# Mutating a minibinder against NADH-quinone oxidoreductase

The binder covered a surface with three parts: a sheet bearing both hydrophobic and charged side chains, a helical segment, and a stretch of loop rich in leucine and proline. This surface belonged to the target, an NADH-quinone oxidoreductase (possibly a single domain of it) from an unclassified member of candidate division Zixibacteria.

Target sequence: MTIEKLKDKIKEKFNLDCQVEVGLVKILVPKESWGTLAEFLRFEAEFNYFSFITAVDRKEKFEMVARVENLEEKTACEFTTEILPNETLSTLSELWEGAVWQEREVFDLFGIKFENHPDLKRILLPEDYTGYPLKKEFPLDKHYEPYR

Starting binder, 71 residues: SKVERYIEIFDALLGRLAEKSRESGEFPPDLIIQLMRNKQRFLMALRRGEDPEMSPPAIELIRRVIRFLNQ

This is the structural model for those sequences.
């Protein structure tokens, strides 16, 4: 599927606009459509490679970011949503095996819960560790910027 | 890209730290947290289409992690 066809189908199915760069499509998606957009990317658009999932702490909200790739078409798709700190997000672990581990990393370090994840436990820090060290009250490397 | 290769290095070290900590019971939270912070920085650079070099503090962190893994 070409980037232009991908953009058209996303507009048709989800009423979402895409930002297009060379080999990269960026999508801001409502939280409620995160899982269904991901299903479309996995099965209809054939984005079979999972690159990453992470969170950016914006103090009043988390910006959730995932990137998946169609290696045959040499195309990447980044999709982003916003959640409140006490909200959950649908797991991507049923769509991509690579999401299983990375969602556990995100949970471990940000405290973000993924609905229907098969084994959402701390994976890096001890089970009895207090707190989530990548939340906004971050350490104080003075060159660090929240938006980088 | 260099950024993707650096992210792979951090993932490999995080995996080895998690494995060693489970085996030994000795847990290095400061090293894990610093590695994750560096991984996050390179993920953000990847999002921006940037390809920054590994900084001297990040290189020193890697050396300290390797020393921990070898003890």
């Amino acid at each position: 599927m070409t980037i232009e066809k991908l953009k058209d189908k996303i507009k048709e199915k989800f009423n979402l606009d895409c930002q297009v760069e060379v080999g990269l499509v960026k999508i801001l998606v409502p939280k409620e459509s995160w899982g269904t957009l991901a299903e479309f990317l996995r099965f209809e658009a054939e984005f079979n490679y999972f690159s990453f999932i992470t969170a950016v702490d914006r103090k009043e909200k988390f910006e959730m970011v995932a990137r998946v790739e169609n290696l045959e078409e040499k195309t990447a798709c980044e999709f982003t949503t916003e959640i409140l700190p006490n909200e959950t997000l649908s797991t991507l672990s049923e769509l991509w095996e690579g999401a299983v581990w990375q969602e556990r990393e995100v949970f471990d370090l940000f405290g973000i819960k993924f609905e229907n994840h098969p084994d959402l436990k701390r994976i890096l820090l001890p089970e009895d560790y207090t707190g989530y060290p990548l939340k906004k009250e971050f350490p104080l490397d003075k060159h660090y910027e929240p938006y980088r | 890209s260099k950024v993707e290769r650096y992210i792979e290095i951090f993932d490999a070290l995080l995996g080895r730290l998690a494995e060693k900590s489970r085996e030994s019971g000795e847990f290095p939270p400061d090293l894990i947290i610093q590695l994750m912070r560096n991984k996050q920085r390179f993920l953000m650079a990847l999002r921006r289409g940037e390809d920054p070099e590994m900084s001297p503090p990040a290189i020193e962190l890697i050396r300290r992690v390797i020393r921990f893994l070898n003890q």

The binder's second helix supplied most of the starting contacts, helped by the first helix and the loop between them. Each variant was made from the baseline, the best binder so far, and compared with it. All structures and binding outcomes here were predicted by computer, and none was measured.

## 1. Positions 14 and 32

Mutating leucine 14 to tyrosine and isoleucine 32 to alanine was predicted to diminish binding. In the first helix, Tyr14 kept the contact with target Leu124, added Glu105 and Ile123, and hydrogen-bonded to Asp108. In the second, however, Ala32 no longer reached target Leu125, and binder Met36 lost target Leu124. The lost hydrophobic packing may have outweighed the gains.

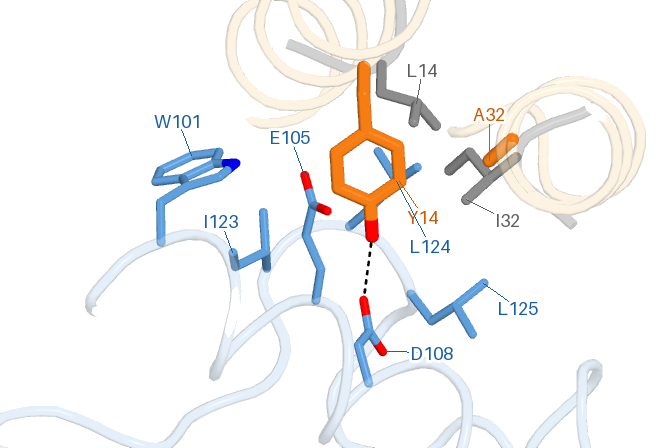
Leucine 14 to tyrosine and isoleucine 32 to alanine (old side chains gray, new orange), with target Glu105, Asp108, Leu124 and Leu125 in blue. In every panel, a dashed line is a polar contact in that particular model; the text follows the consensus of the predictions, so the two can differ.

## 2. Position 43

Leucine 43 to glutamine, in the second helix, was predicted to be deleterious. The leucine had rested on Phe52 and Thr54 of the target's sheet, whereas the more polar glutamine met only Phe52. Binder Met44 also lost touch with target Val56. The starting design remained the baseline.

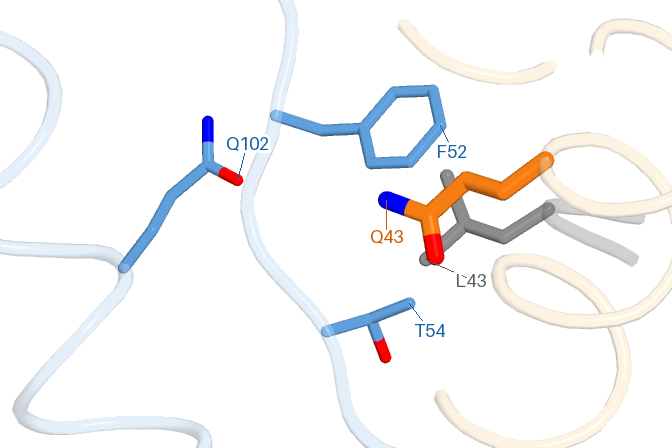
Leucine 43 to glutamine, with target Phe52, Thr54 and Gln102.

## 3. Positions 27 and 32

Together, phenylalanine 27 to tyrosine and isoleucine 32 to valine were predicted to diminish binding sharply. Phe27, in the binder's loop, had lain against target Leu125 and Pro126, and binder Ile32 against target Leu124 and Leu125. The variant could not be placed reliably on the target, so no new contacts were available to explain the loss.

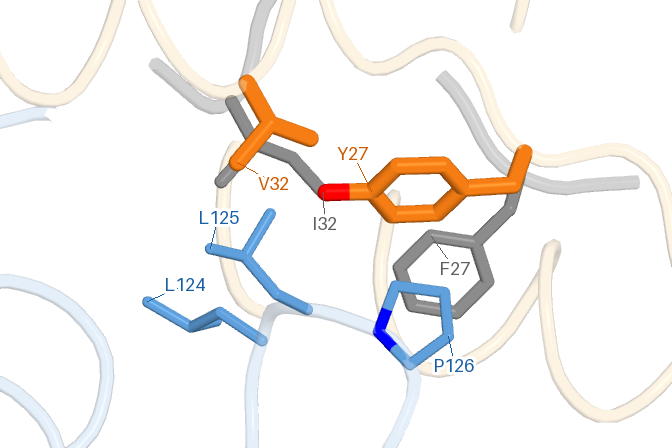
Phenylalanine 27 to tyrosine and isoleucine 32 to valine, beside target Leu124, Leu125 and Pro126.

## 4. Positions 29 and 43

Proline 29 to valine, combined with leucine 43 to glutamine, was predicted to boost binding greatly. Near the start of the second helix, Pro29 had touched only target Tyr129, while valine also reached Leu125. The binder shifted, its Ala18 met target Trp101, and its Gln43 contacted both target Phe52 and Thr54.

Since the glutamine alone had been unfavorable, the gain pointed to Val29, at least in this pairing, perhaps through a closer fit to the target's hydrophobic loop. Both mutations entered the baseline.

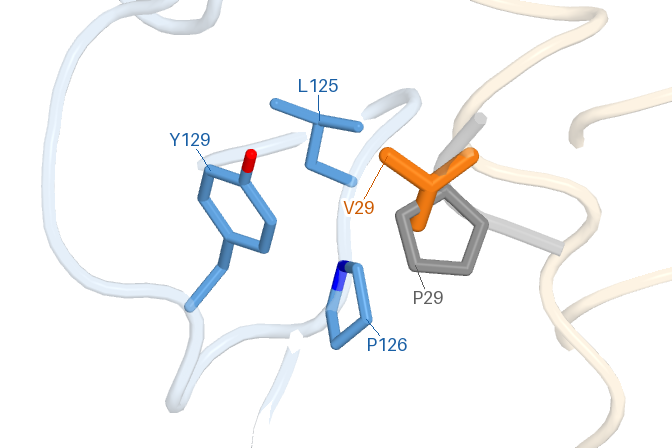
Proline 29 to valine, with target Leu125, Pro126 and Tyr129.

## 5. Positions 29 and 40

Changing valine 29 to glutamine and glutamine 40 to tryptophan was predicted to be strongly deleterious. Binder Gln29 kept target Leu125 and Tyr129 and added Pro126, but brought a polar amide to a largely nonpolar patch. Midway along the second helix, Trp40 retained a hydrogen bond to the backbone of target Ala55, lost one to Thr54 and leaned on Val56. Either the amide's polarity or the indole's bulk could have been responsible.

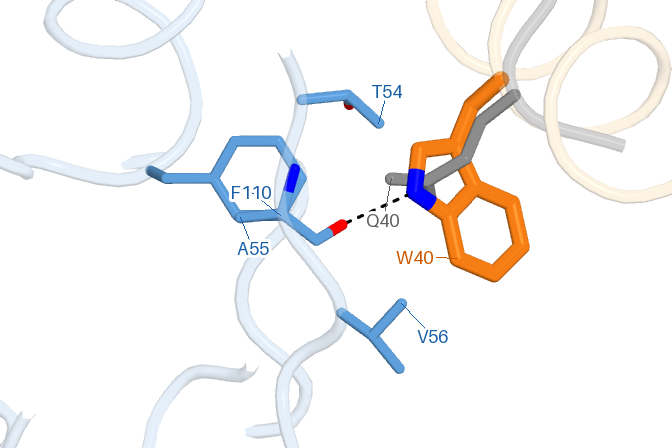
Glutamine 40 to tryptophan, with target Thr54, Ala55, Val56 and Phe110.

## 6. Positions 27 and 44

Phenylalanine 27 to tryptophan with methionine 44 to valine was predicted to diminish binding substantially. In the baseline, Phe27 spanned target Leu124, Leu125 and Pro126, but tryptophan missed Leu124. The shorter Val44 gave up the second helix's contact with target Val56. Binder Ala18 also lost target Trp101, and binder Gln40 its hydrogen bond to target Thr54, so the disturbance extended beyond the mutated sites.

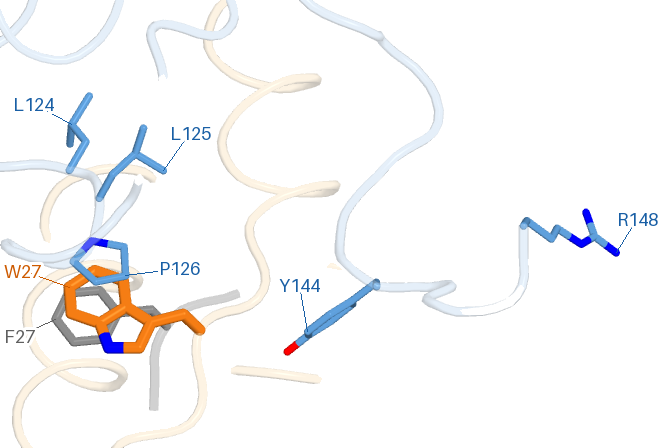
Phenylalanine 27 to tryptophan, near target Leu124, Leu125 and Pro126.

## 7. Positions 11 and 18

Two first-helix mutations, aspartate 11 to glutamate and alanine 18 to valine, were predicted to be highly deleterious. Binder Glu11 gained a hydrogen bond to target Trp101 but stayed near the similarly negative Glu105. Binder Val18 contacted target Leu124 instead of Trp101, and binder Phe27 lost that same leucine, suggesting that the branched valine might have crowded the existing packing.

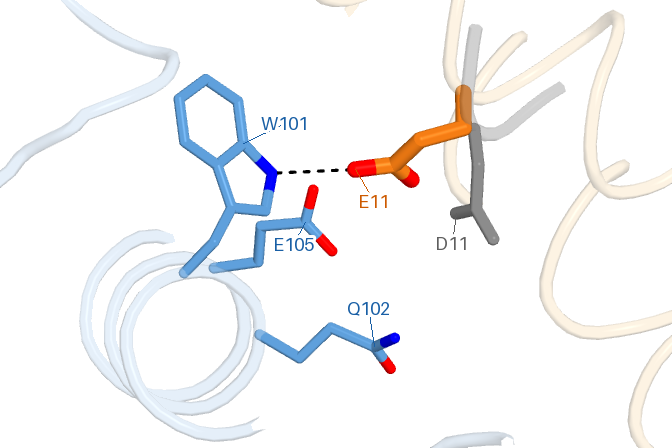
Aspartate 11 to glutamate, with target Trp101, Gln102 and Glu105.

## 8. Positions 18 and 27

Predicted binding was greatly diminished by alanine 18 to leucine plus phenylalanine 27 to tyrosine. The alanine had touched target Trp101, and the phenylalanine target Leu124 through Pro126. No dependable model of the new complex emerged, leaving the structural cause unknown.

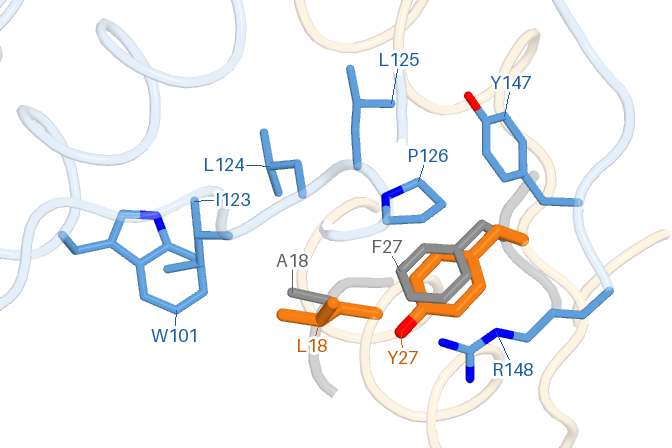
Alanine 18 to leucine and phenylalanine 27 to tyrosine, with target Trp101 and Ile123 through Pro126.

## 9. Positions 46 and 47

Leucine 46 to tyrosine and arginine 47 to lysine, late in the second helix, were predicted to be severely deleterious. Tyrosine lay against target Arg67, as leucine had. Lysine kept the arginine's contacts with target Val65 and Glu78, but the salt bridge to Glu63 and a backbone hydrogen bond to Lys26 disappeared. Its shorter reach may have mattered, although the tyrosine's effect could not be separated.

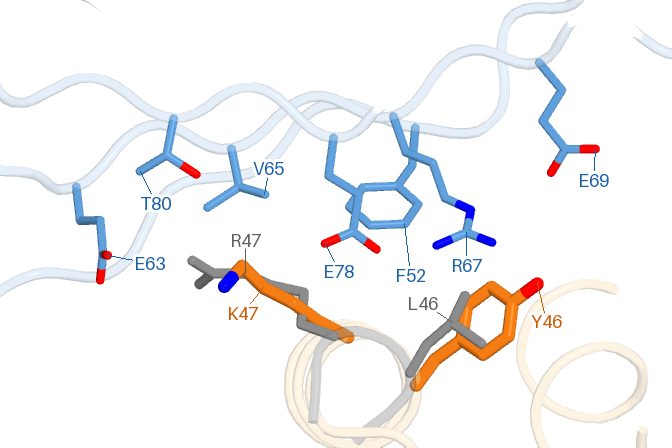
Leucine 46 to tyrosine and arginine 47 to lysine, with target Glu63, Val65, Arg67 and Glu78.

## 10. Position 27

On its own, phenylalanine 27 to tyrosine was predicted to be neutral, and it was not kept. Both rings covered target Leu124, Leu125 and Pro126, so the added hydroxyl appeared to be tolerated. This cast suspicion on binder Leu18 in variant 8 and, less directly because the baseline differed, on binder Val32 in variant 3.

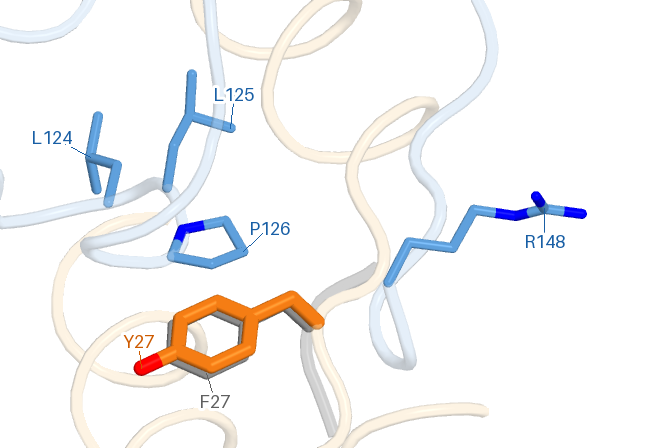
Phenylalanine 27 to tyrosine, beside target Leu124, Leu125, Pro126 and Arg148.

## 11. Position 32

The single mutation of isoleucine 32 to leucine was predicted to diminish binding steeply. Isoleucine had bridged target Leu124 and Leu125, but leucine reached only Leu124, and a new contact between binder Val29 and target Tyr144 did not compensate. The two side chains are isomers, so the position of the branch probably decided the fit. Alanine here had lost the same contact.

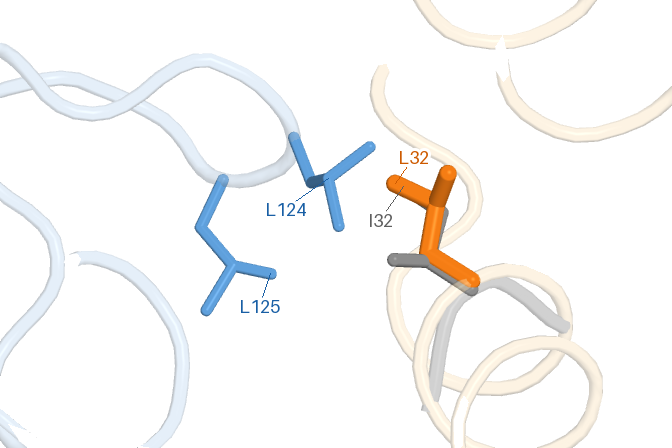
Isoleucine 32 to leucine, with target Leu124 and Leu125.

## 12. Positions 4 and 63

Glutamate 4 to arginine together with arginine 63 to glutamate was predicted to be beneficial. In the first helix, Glu4 had formed a salt bridge with target Arg67 while sitting near the negative Glu69. Arginine paired with target Glu69 instead, plausibly a better match of charges. Binder position 63, in the third helix, made no lasting target contact before or after, though an indirect contribution remained possible. Both mutations were carried forward.

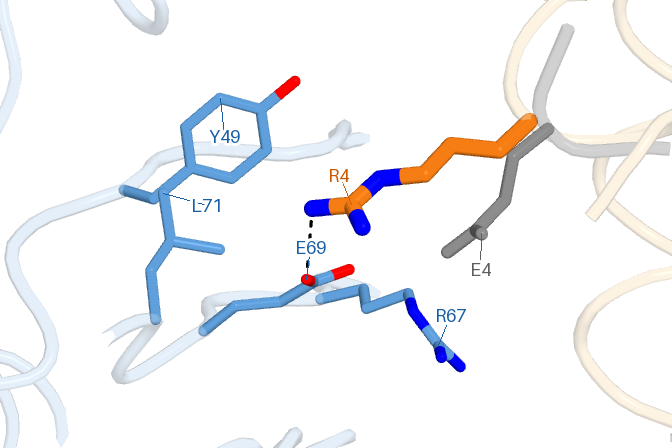
Glutamate 4 to arginine, near target Arg67 and Glu69.

## 13. Position 40

Mutating glutamine 40 to isoleucine was predicted to boost binding. The binder gave up hydrogen bonds to target Thr54 and the Ala55 backbone and gained contact with Phe110. Hydrogen bonds at an interface must repay the cost of stripping water from polar groups, so a compact hydrophobic side chain against an aromatic ring may have been the better trade. This variant became the baseline.

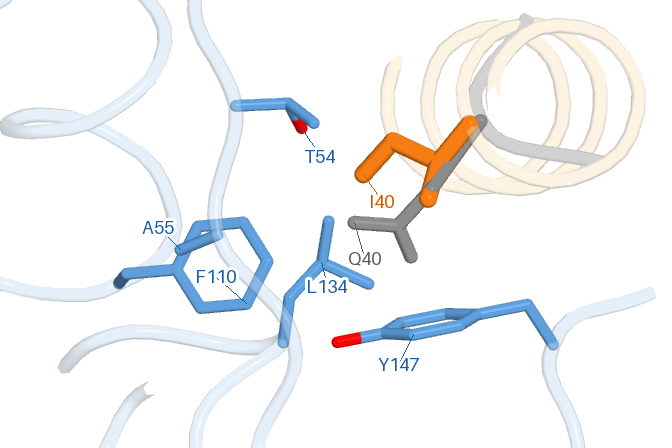
Glutamine 40 to isoleucine, with target Thr54, Ala55 and Phe110.

## 14. Position 47

Arginine 47 to methionine was predicted to leave binding essentially unchanged. The salt bridge to target Glu63 vanished, but methionine preserved the backbone hydrogen bond to target Lys26, still lay on Val65 and Glu78, and added Phe52. The salt bridge thus seemed dispensable when nonpolar packing replaced it, a compensation lysine had not offered. The baseline kept arginine.

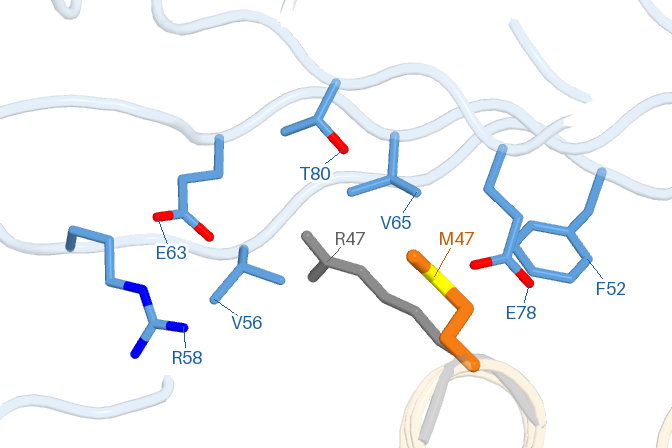
Arginine 47 to methionine, with target Phe52, Glu63, Val65 and Glu78.

## 15. Positions 41 and 47

Pairing arginine 41 to glutamate with arginine 47 to methionine was predicted to be neutral. The methionine repeated its contacts from variant 14. Position 41, although in the binder's second helix, had no persistent target partner with either charge, which probably explained its tolerance. Neither mutation was retained.

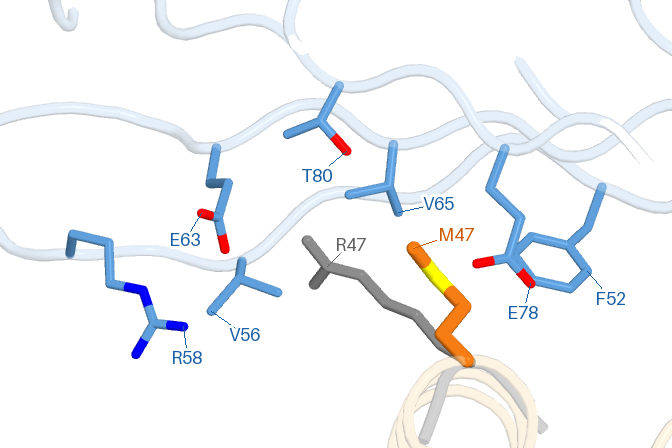
Arginine 47 to methionine, among target Phe52, Val56, Glu63, Val65 and Glu78.

## 16. Positions 15 and 41

For glycine 15 to leucine with arginine 41 to glutamate, the predicted effect was neutral. In the first helix, Gly15 had only grazed target Trp101, whereas leucine settled against it, and binder Glu41 again found no stable partner. The extra contact brought no evident gain, and the baseline stood.

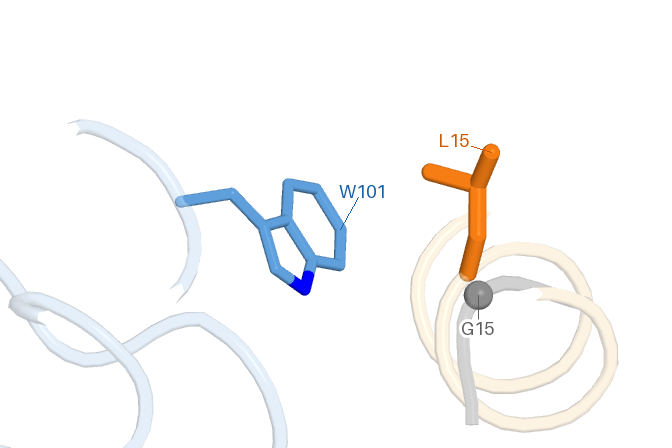
Glycine 15 to leucine, beside target Trp101.

## The final design and what the predictions favored

Variant 13 was the best design, with predicted binding far better than at the start. It carried glutamate 4 to arginine, proline 29 to valine, glutamine 40 to isoleucine, leucine 43 to glutamine and arginine 63 to glutamate.

Final sequence: SKVRRYIEIFDALLGRLAEKSRESGEFPVDLIIQLMRNKIRFQMALRRGEDPEMSPPAIELIERVIRFLNQ

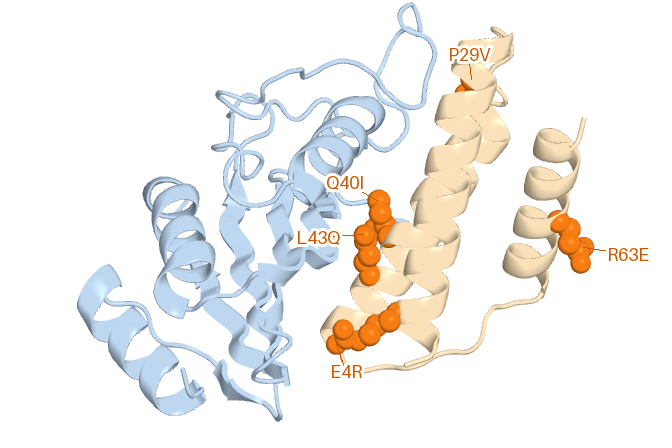
The whole final complex, with the target pale blue, the binder pale orange and side chains that differ from the start as orange spheres.

The predictions favored closely fitted hydrophobic side chains against the target's loop at Leu124, Leu125, Pro126 and Tyr129: phenylalanine or tyrosine at binder position 27, valine at 29 and isoleucine at 32. They also preferred isoleucine at binder position 40, facing target Phe110. Over the sheet, binder position 47 accepted arginine or methionine, and the best design paired its Arg4 with target Glu69 and kept its Met44 on target Val56.

The clearest thing to avoid was replacing binder Ile32, even with leucine. Glutamine at binder position 43 was unfavorable alone, despite its place in the final design. Larger residues at binder position 18, tryptophan at 27 or 40, glutamine at 29, valine at 44 and lysine at 47 also warranted caution: each accompanied a large predicted loss, although always alongside a second mutation.